Designing a minibinder against a bacterial IS200/IS605 family transposase

The surface covered on this transposase takes in a helix, the strand beside it and a stretch near the C-terminus, mixing small and hydrophobic side chains with charged ones. The starting binder, 64 residues long, meets it with a helix and several strands. All structures and binding outcomes here are computed, not measured.

Target: MSQTLVSLLVHIVFSTKHREALITAEIEPSLYAYLGGIARTHQSRLLTAGGTANHVHLLISLSKTIALSDLLEKIKAGSSKWIKTQGTQFRAFHWQDGYGAFSIGASQIPALKTYIGRQKEHHVKKTFEEELIELLTKYGIEYNDKYLWD

Starting binder: MSLRAYVAFDYLLMLYERYGYTVSDRRKGNELIAYATSPKGNEYEAVLREEDGKMTLTRRRLNQ

Predicted structure:
Amino acid sequence: MSQTLVSLLVHIVFSTKHREALITAEIEPSLYAYLGGIARTHQSRLLTAGGTANHVHLLISLSKTIALSDLLEKIKAGSSKWIKTQGTQFRAFHWQDGYGAFSIGASQIPALKTYIGRQKEHHVKKTFEEELIELLTKYGIEYNDKYLWD
Amino acid sequence: MSLRAYVAFDYLLMLYERYGYTVSDRRKGNELIAYATSPKGNEYEAVLREEDGKMTLTRRRLNQ
Repeated sequence: MSQTLVSLLVHIVFSTKHREALITAEIEPSLYAYLGGIARTHQSRLLTAGGTANHVHLLISLSKTIALSDLLEKIKAGSSKWIKTQGTQFRAFHWQDGYGAFSIGASQIPALKTYIGRQKEHHVKKTFEEELIELLTKYGIEYNDKYLWD
Repeated sequence: MSLRAYVAFDYLLMLYERYGYTVSDRRKGNELIAYATSPKGNEYEAVLREEDGKMTLTRRRLNQ
């Protein structure tokens, strides 16, 4: 059999250096998207993310091809470098060394997503449509207005 | 798929979840495909394509 079927689910927690409150509400969605993008480049999936101004909770489906410590090193290094480009207020940004990581079963996913979702209960007064347009503009994604809003 | 495309796509998935959609996704070549179901049961497909460094998004409702 040439196929390999793997389900490796990990709840990961880590914080900013000295627990500094540098993860502003404005940068938070972009930061989480960046963490997910890095995970995808390493055949892993960020299933949900949340947290506060000084720490993050990640639910990751880990690839069979990368060790957890290697993935987190890439996630932390890449996101730290990226966030420093997002404004002068982030020039001193660093992640704390270390992390918590706890394996979970597939049946635990809904409860964990709810728990992590509560960590990011910061509502904005924008519609989904307004935020989608901002996303497309932010990332330079081309779209056709006539078909975007079925 | 570039890191930039992956980042944009994960942002899209997170946006859907923030507004109460249930999402799933898959990759087909240079396409990242999201399936999103609203709390009212409306189903959407969003396809992010990347070709020659350009990204495009097409979105359509699946159930009418």

Each design is compared with the reference, the best design so far, which is initially the starting binder. Replacements are always in the binder.

1. Helix residue Tyr11 packs against target Pro29, Ser30, Ala33, Leu135 and Tyr139. Does Tyr11 to Glu compromise recognition? Prediction: yes, recognition is compromised, and no reliable pose emerges. A charged carboxylate is probably a poor substitute for a ring on this largely nonpolar patch.

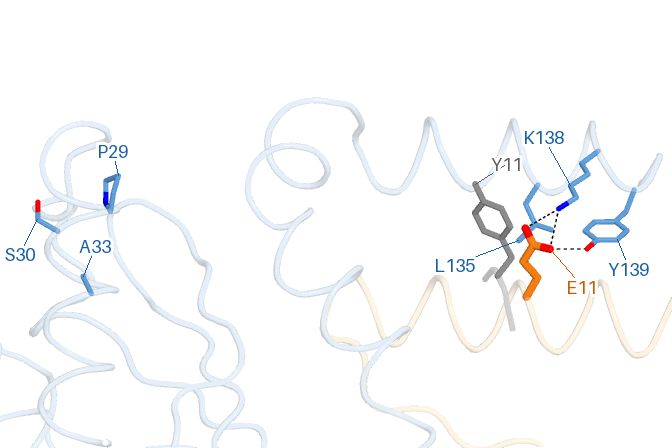
Tyr11 to Glu by target Pro29, Ala33 and Tyr139, with old side chains gray, new ones orange and target residues blue. Only one of the repeated predictions is pictured each time, with dashes for its possible hydrogen bonds; the text follows the consensus of the predictions, so the two can differ.

2. The binder's Arg27, in the first strand, and Lys40, in a loop, have no lasting target contacts. Is there any benefit from Arg27 to Glu with Lys40 to Glu? Prediction: yes, a benefit, and this becomes the reference. Neither glutamate settles against the target. A more negative binder may suit target Arg40 and Arg45, but the two effects cannot be separated.

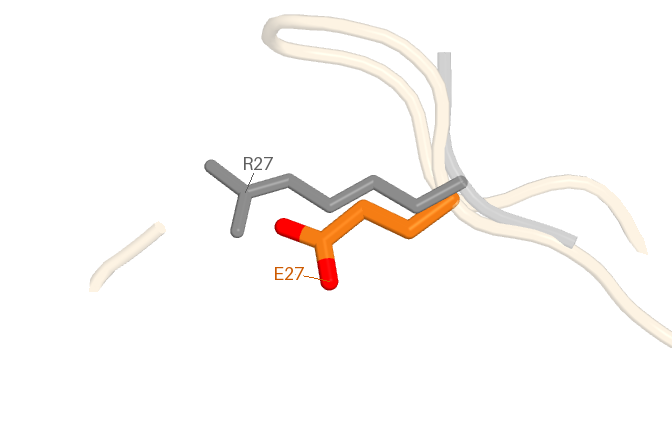
Arg27 to Glu, with no target residue near enough to draw.

3. In the helix, Leu3 rests on target Tyr34, Gly37, Ile38 and Thr41, and Phe9 on target Arg40. Does Leu3 to Val with Phe9 to Tyr strengthen binding? Prediction: no, binding gets much weaker. The model cannot place the binder with confidence. Valine may be too short for leucine's niche, though either replacement could be responsible.

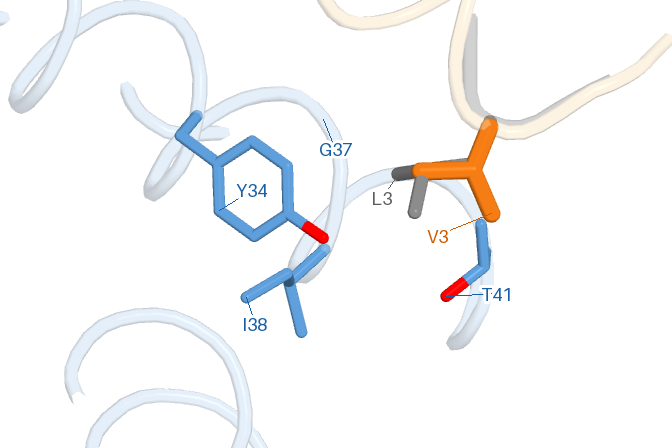
Leu3 to Val by target Tyr34, Gly37, Ile38 and Thr41.

4. Asp25, in the first strand, forms salt bridges with target Arg40 and Arg45. What outcome is expected from Asp25 to Ala? Prediction: likely severely impaired relative to the reference, with no dependable pose. Alanine cannot pair with arginine, so these bridges appear to anchor the binder.

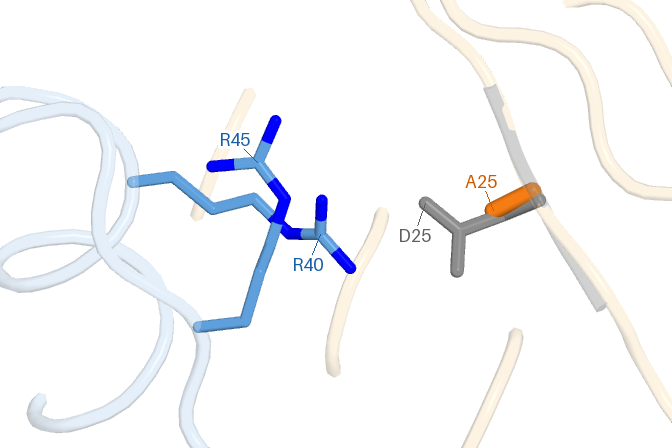
Asp25 to Ala by target Arg40 and Arg45.

5. Gln64, the binder's last residue, makes no steady contact. Might Gln64 to Asn make a weaker binder? Prediction: not weaker, just equivalent, so the reference stands. Asparagine also stays free of the target, and shortening a loose amide presumably matters little.

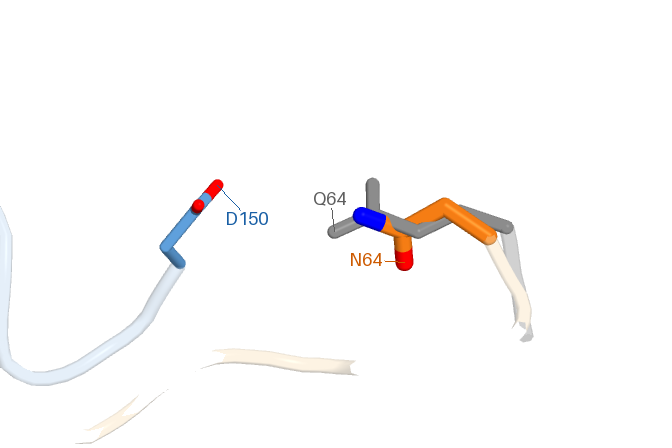
Gln64 to Asn near target Asp150.

6. Helix residue Ala8 lies against target Tyr139. Is Ala8 to Leu a gain, a loss or neutral? Prediction: a large loss. No convincing pose is found, perhaps because leucine crowds a space that fits a methyl group.

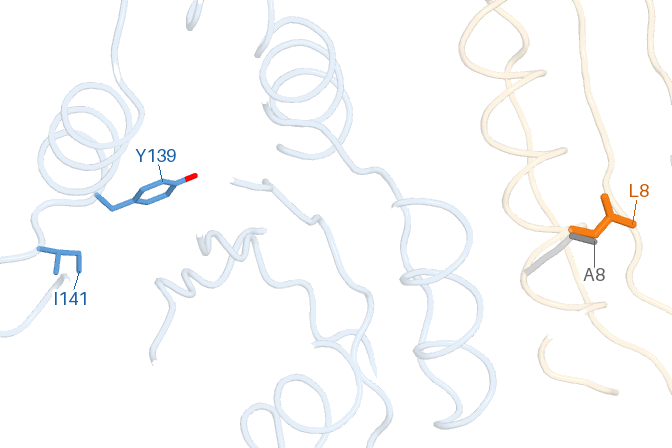
Ala8 to Leu by target Tyr139 and Ile141.

7. Thr56, in the fourth strand, touches target Glu142. Does Thr56 to Ser compromise recognition? Prediction: no, recognition is essentially unaffected, and the reference is unchanged. Serine keeps the contact, suggesting that threonine's methyl adds little.

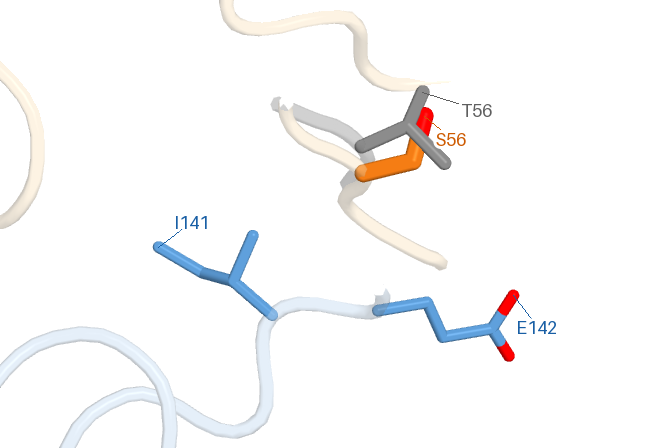
Thr56 to Ser by target Ile141 and Glu142.

8. Helix residue Tyr6 covers target Gly37, Arg40 and Thr41. Is there any benefit from Tyr6 to Glu? Prediction: none; it is a serious liability, leaving no reliable pose. Despite the nearby arginine, a carboxylate may be costly to bury against the target helix.

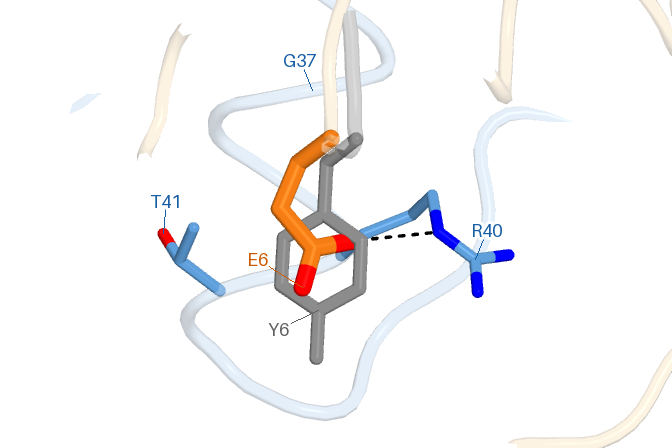
Tyr6 to Glu by target Gly37, Arg40 and Thr41.

9. In the helix, Leu12 grazes target Leu132 and Leu135, while Leu13 brushes target Arg40 and Arg45. Does Leu12 to Met with Leu13 to Glu strengthen binding? Prediction: no, binding gets weaker. Met12 holds no contact, and Glu13 gains a salt bridge to target Arg40. The leucines may support the binder's own fold, but the contacts do not explain the decline.

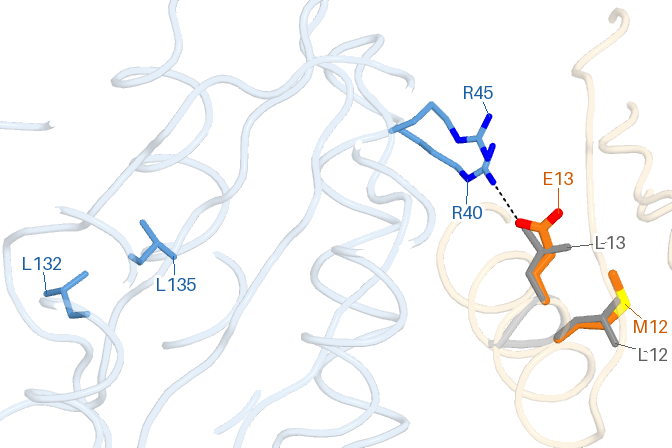
Leu12 to Met and Leu13 to Glu by target Arg40, Arg45, Leu132 and Leu135.

10. Leu57, in the fourth strand, packs against target Leu136 and forms a backbone hydrogen bond with target Glu142. What outcome is expected from Leu57 to Gly? Prediction: likely improved, making this the reference. Gly57 leaves the target and the pose shifts. Binder Arg4, Val7 and Ala8 release target Tyr139, while binder Asp10 gains packing on target Ala33. Loosening the hold on the C-terminal stretch may let the binder sit better on the target helix.

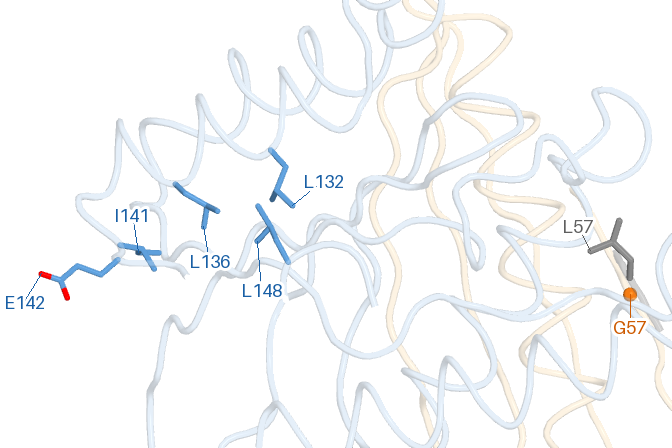
Leu57 to Gly by target Leu136, Ile141 and Glu142.

11. Tyr11 now rests on target Pro29, Ser30 and Ala33. Might Tyr11 to Met make a weaker binder? Prediction: yes, a much weaker binder. The pose moves, and methionine reaches target Pro29 and Ala33 but not Ser30. A flexible chain seems unable to stand in for a broad, rigid ring.

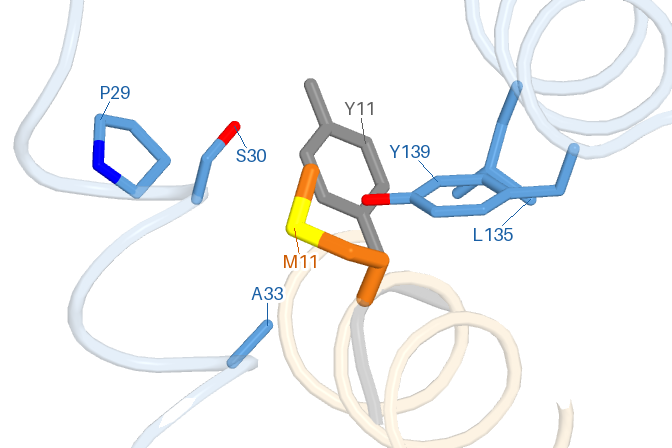
Tyr11 to Met by target Pro29, Ser30 and Ala33, with the old binder laid onto the new pose.

12. Helix residue Asp10 packs on target Ala33, Gly36 and Arg40, hydrogen bonds to the Gly37 backbone and forms a salt bridge with Arg40. Is Asp10 to Gln a gain, a loss or neutral? Prediction: a gain, and the new reference. In a shifted pose, glutamine keeps target Ala33 and Gly36, gives up Gly37 and Arg40, and hydrogen bonds to the Leu46 backbone. Binder Glu17 also regains its starting salt bridge with target Lys113. The longer, neutral amide plausibly suits this spot by reaching the target strand.

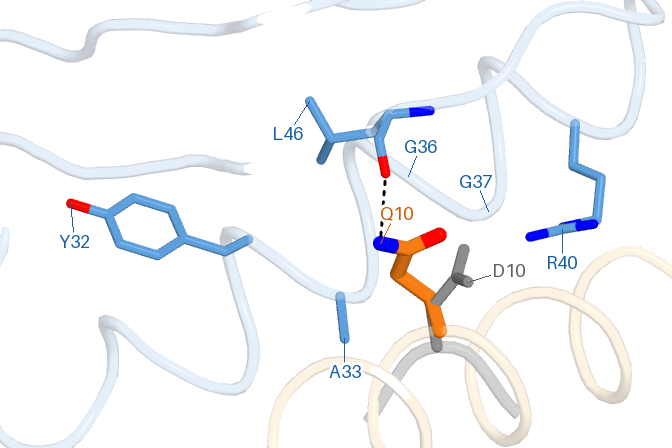
Asp10 to Gln by target Ala33, Gly36, Gly37, Arg40 and Leu46.

13. Phe9 still lies against target Arg40. Does Phe9 to Asp compromise recognition? Prediction: yes, recognition is badly compromised, and the binder finds no settled pose. Arginine can stack on an aromatic face, and a short acid apparently cannot replace that packing.

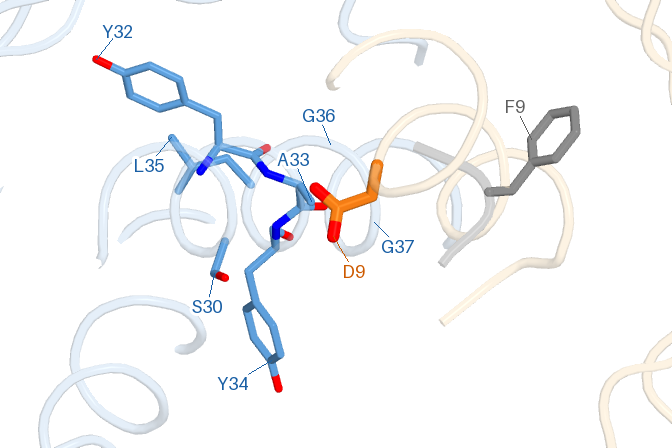
Phe9 to Asp, laid onto the earlier pose, with target Tyr32, Ala33, Gly36 and Gly37.

14. In this reference, Tyr11 touches target Pro29 and Ala33. Is there any benefit from Tyr11 to Leu? Prediction: none; it is a major liability. Leucine keeps target Ala33 but trades Pro29 for Leu135 and Tyr139. Binder Arg4 and Arg59 pick up target Tyr139 and Phe128, respectively. These added contacts do not compensate, again suggesting that hydrophobicity alone cannot replace the ring.

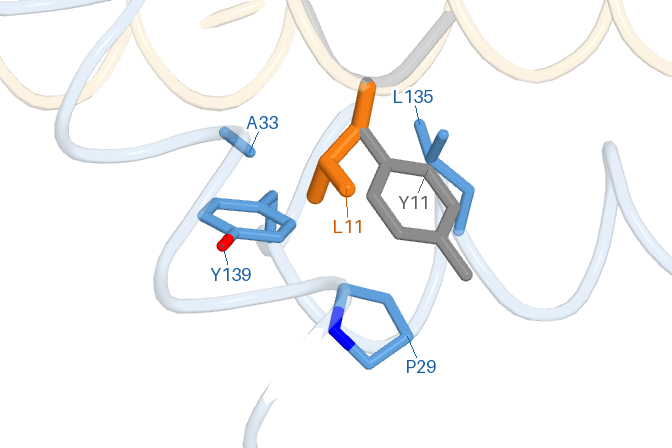
Tyr11 to Leu by target Pro29, Ala33, Leu135 and Tyr139, with the old binder laid onto the new pose.

15. Phe9 has target Arg40 as its partner. Does Phe9 to Tyr, on its own, strengthen binding? Prediction: no, binding stays about the same, and the reference stands. The pose shifts, but the ring stays on the arginine. This points to Leu3 to Val as the problem in design 3, although the reference has since changed.

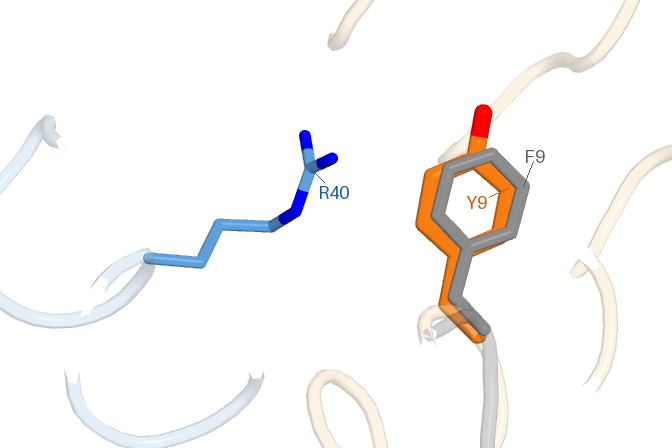
Phe9 to Tyr by target Arg40.

16. Tyr6 still covers target Gly37, Arg40 and Thr41. What outcome is expected from Tyr6 to Phe? Prediction: likely impaired relative to the reference. Phenylalanine touches the same residues, and binder Glu27 adds a salt bridge to target Arg40. The contacts do not account for the drop, though a polar tip may be useful here.

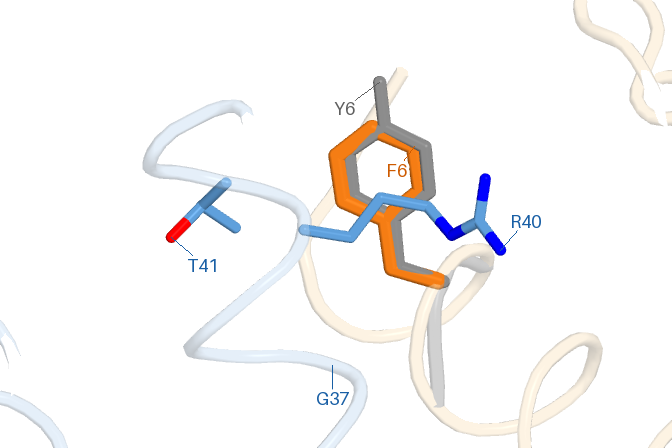
Tyr6 to Phe by target Gly37, Arg40 and Thr41, with the old binder laid onto the new pose.

17. Gln10 packs on target Ala33 and Gly36 and bonds to the Leu46 backbone, while Tyr11 rests on target Pro29 and Ala33. Might Gln10 to Thr with Tyr11 to Val make a weaker binder? Prediction: yes, a far weaker one. Threonine keeps the packing but loses the hydrogen bond, and valine only skims target Ala33. Both are probably too short, and their shares of the loss are unknown.

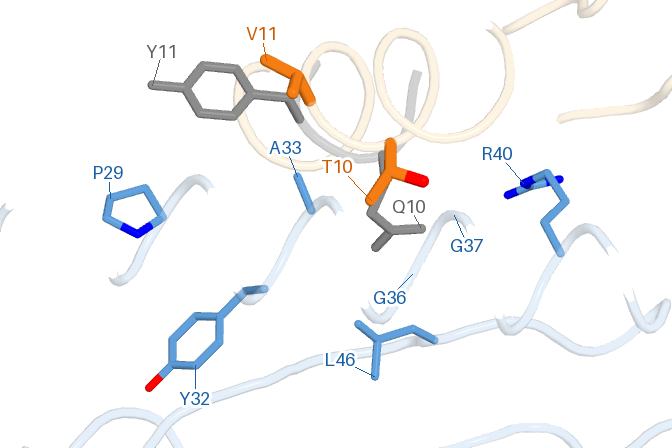
Gln10 to Thr and Tyr11 to Val by target Pro29, Ala33, Gly36 and Leu46.

18. Helix residue Val7 sits on target Ala33 and Tyr34. Is Val7 to Arg a gain, a loss or neutral? Prediction: a loss. Arginine retains only target Tyr34, the pose shifts, and binder Leu3 slips off target Thr41. A long, charged side chain probably fits poorly in this compact nonpolar site.

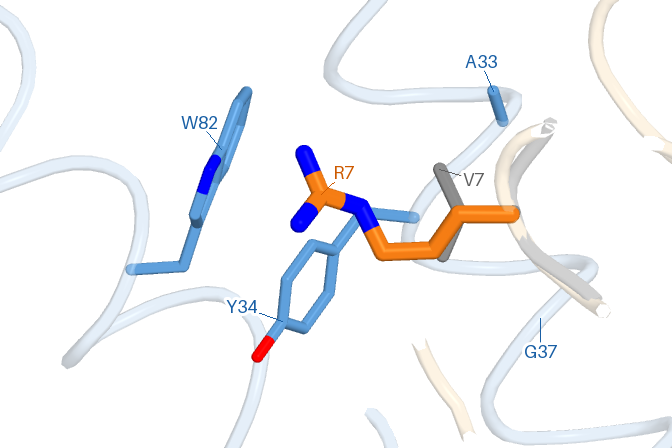
Val7 to Arg by target Ala33, Tyr34, Gly37 and Trp82.

19. Tyr6 lies across target Gly37, Arg40 and Thr41. Does Tyr6 to Asn compromise recognition? Prediction: no, recognition is about the same, and the reference stands. In a shifted pose, asparagine packs on target Gly37 and Arg40 and hydrogen bonds to Thr41, which binder Leu3 no longer touches. That bond may offset the lost ring. Taken with the glutamate and phenylalanine results, this suggests a preference for an uncharged polar group.

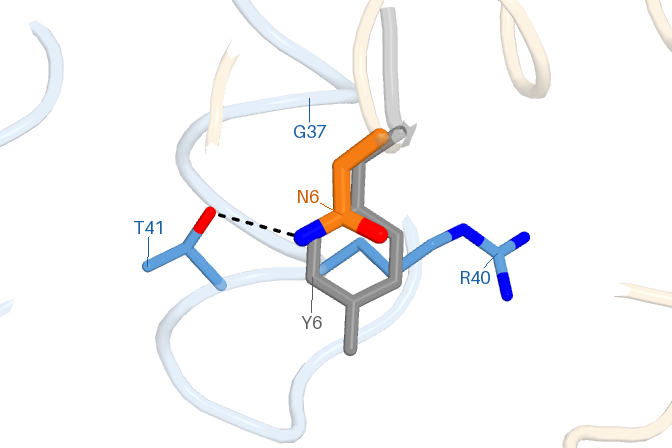
Tyr6 to Asn by target Gly37, Arg40 and Thr41.

The best overall is design 12, which carries Asp10 to Gln, Arg27 to Glu, Lys40 to Glu and Leu57 to Gly. It is predicted to bind far better than the starting binder, with a confidently modelled interface.

Final binder: MSLRAYVAFQYLLMLYERYGYTVSDREKGNELIAYATSPEGNEYEAVLREEDGKMTGTRRRLNQ

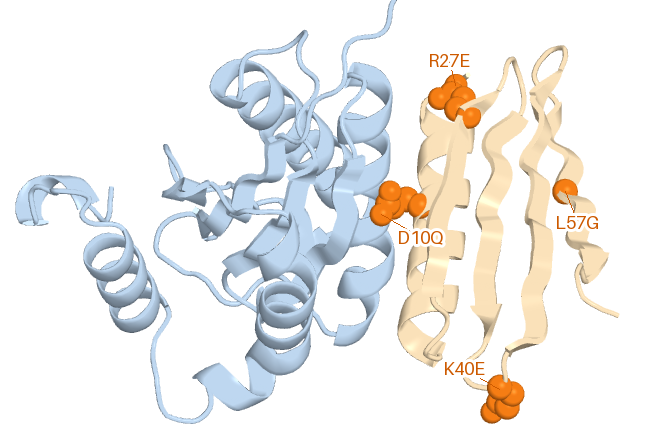
The final complex, with the target pale blue, the binder pale orange and the changed side chains as orange spheres.

The predictions favor a binder helix laid along the target from Pro29 to Thr41, with no need for a grip on the C-terminal stretch. Binder Leu3 and Val7 supply nonpolar packing around target Tyr34, while Tyr11 and the untested Met14 cover target Pro29 and Ala33. Binder position 6 does best with tyrosine or asparagine, position 9 with an aromatic ring against target Arg40, and position 10 with a glutamine reaching the target's Leu46 backbone. Binder Asp25 pairs with target Arg40 and Arg45, and binder Glu17, also untested, with target Lys113.

The predictions disfavor acids at binder positions 6, 9 and 11, aliphatic substitutes for Tyr11, phenylalanine at 6, arginine at 7, loss of the Asp25 charge and, at least in the early pose, bulk at 8. Shortening Leu3 is probably unfavorable too. Extra salt bridges to target Arg40 do not make up for less suitable side chains along the binder helix.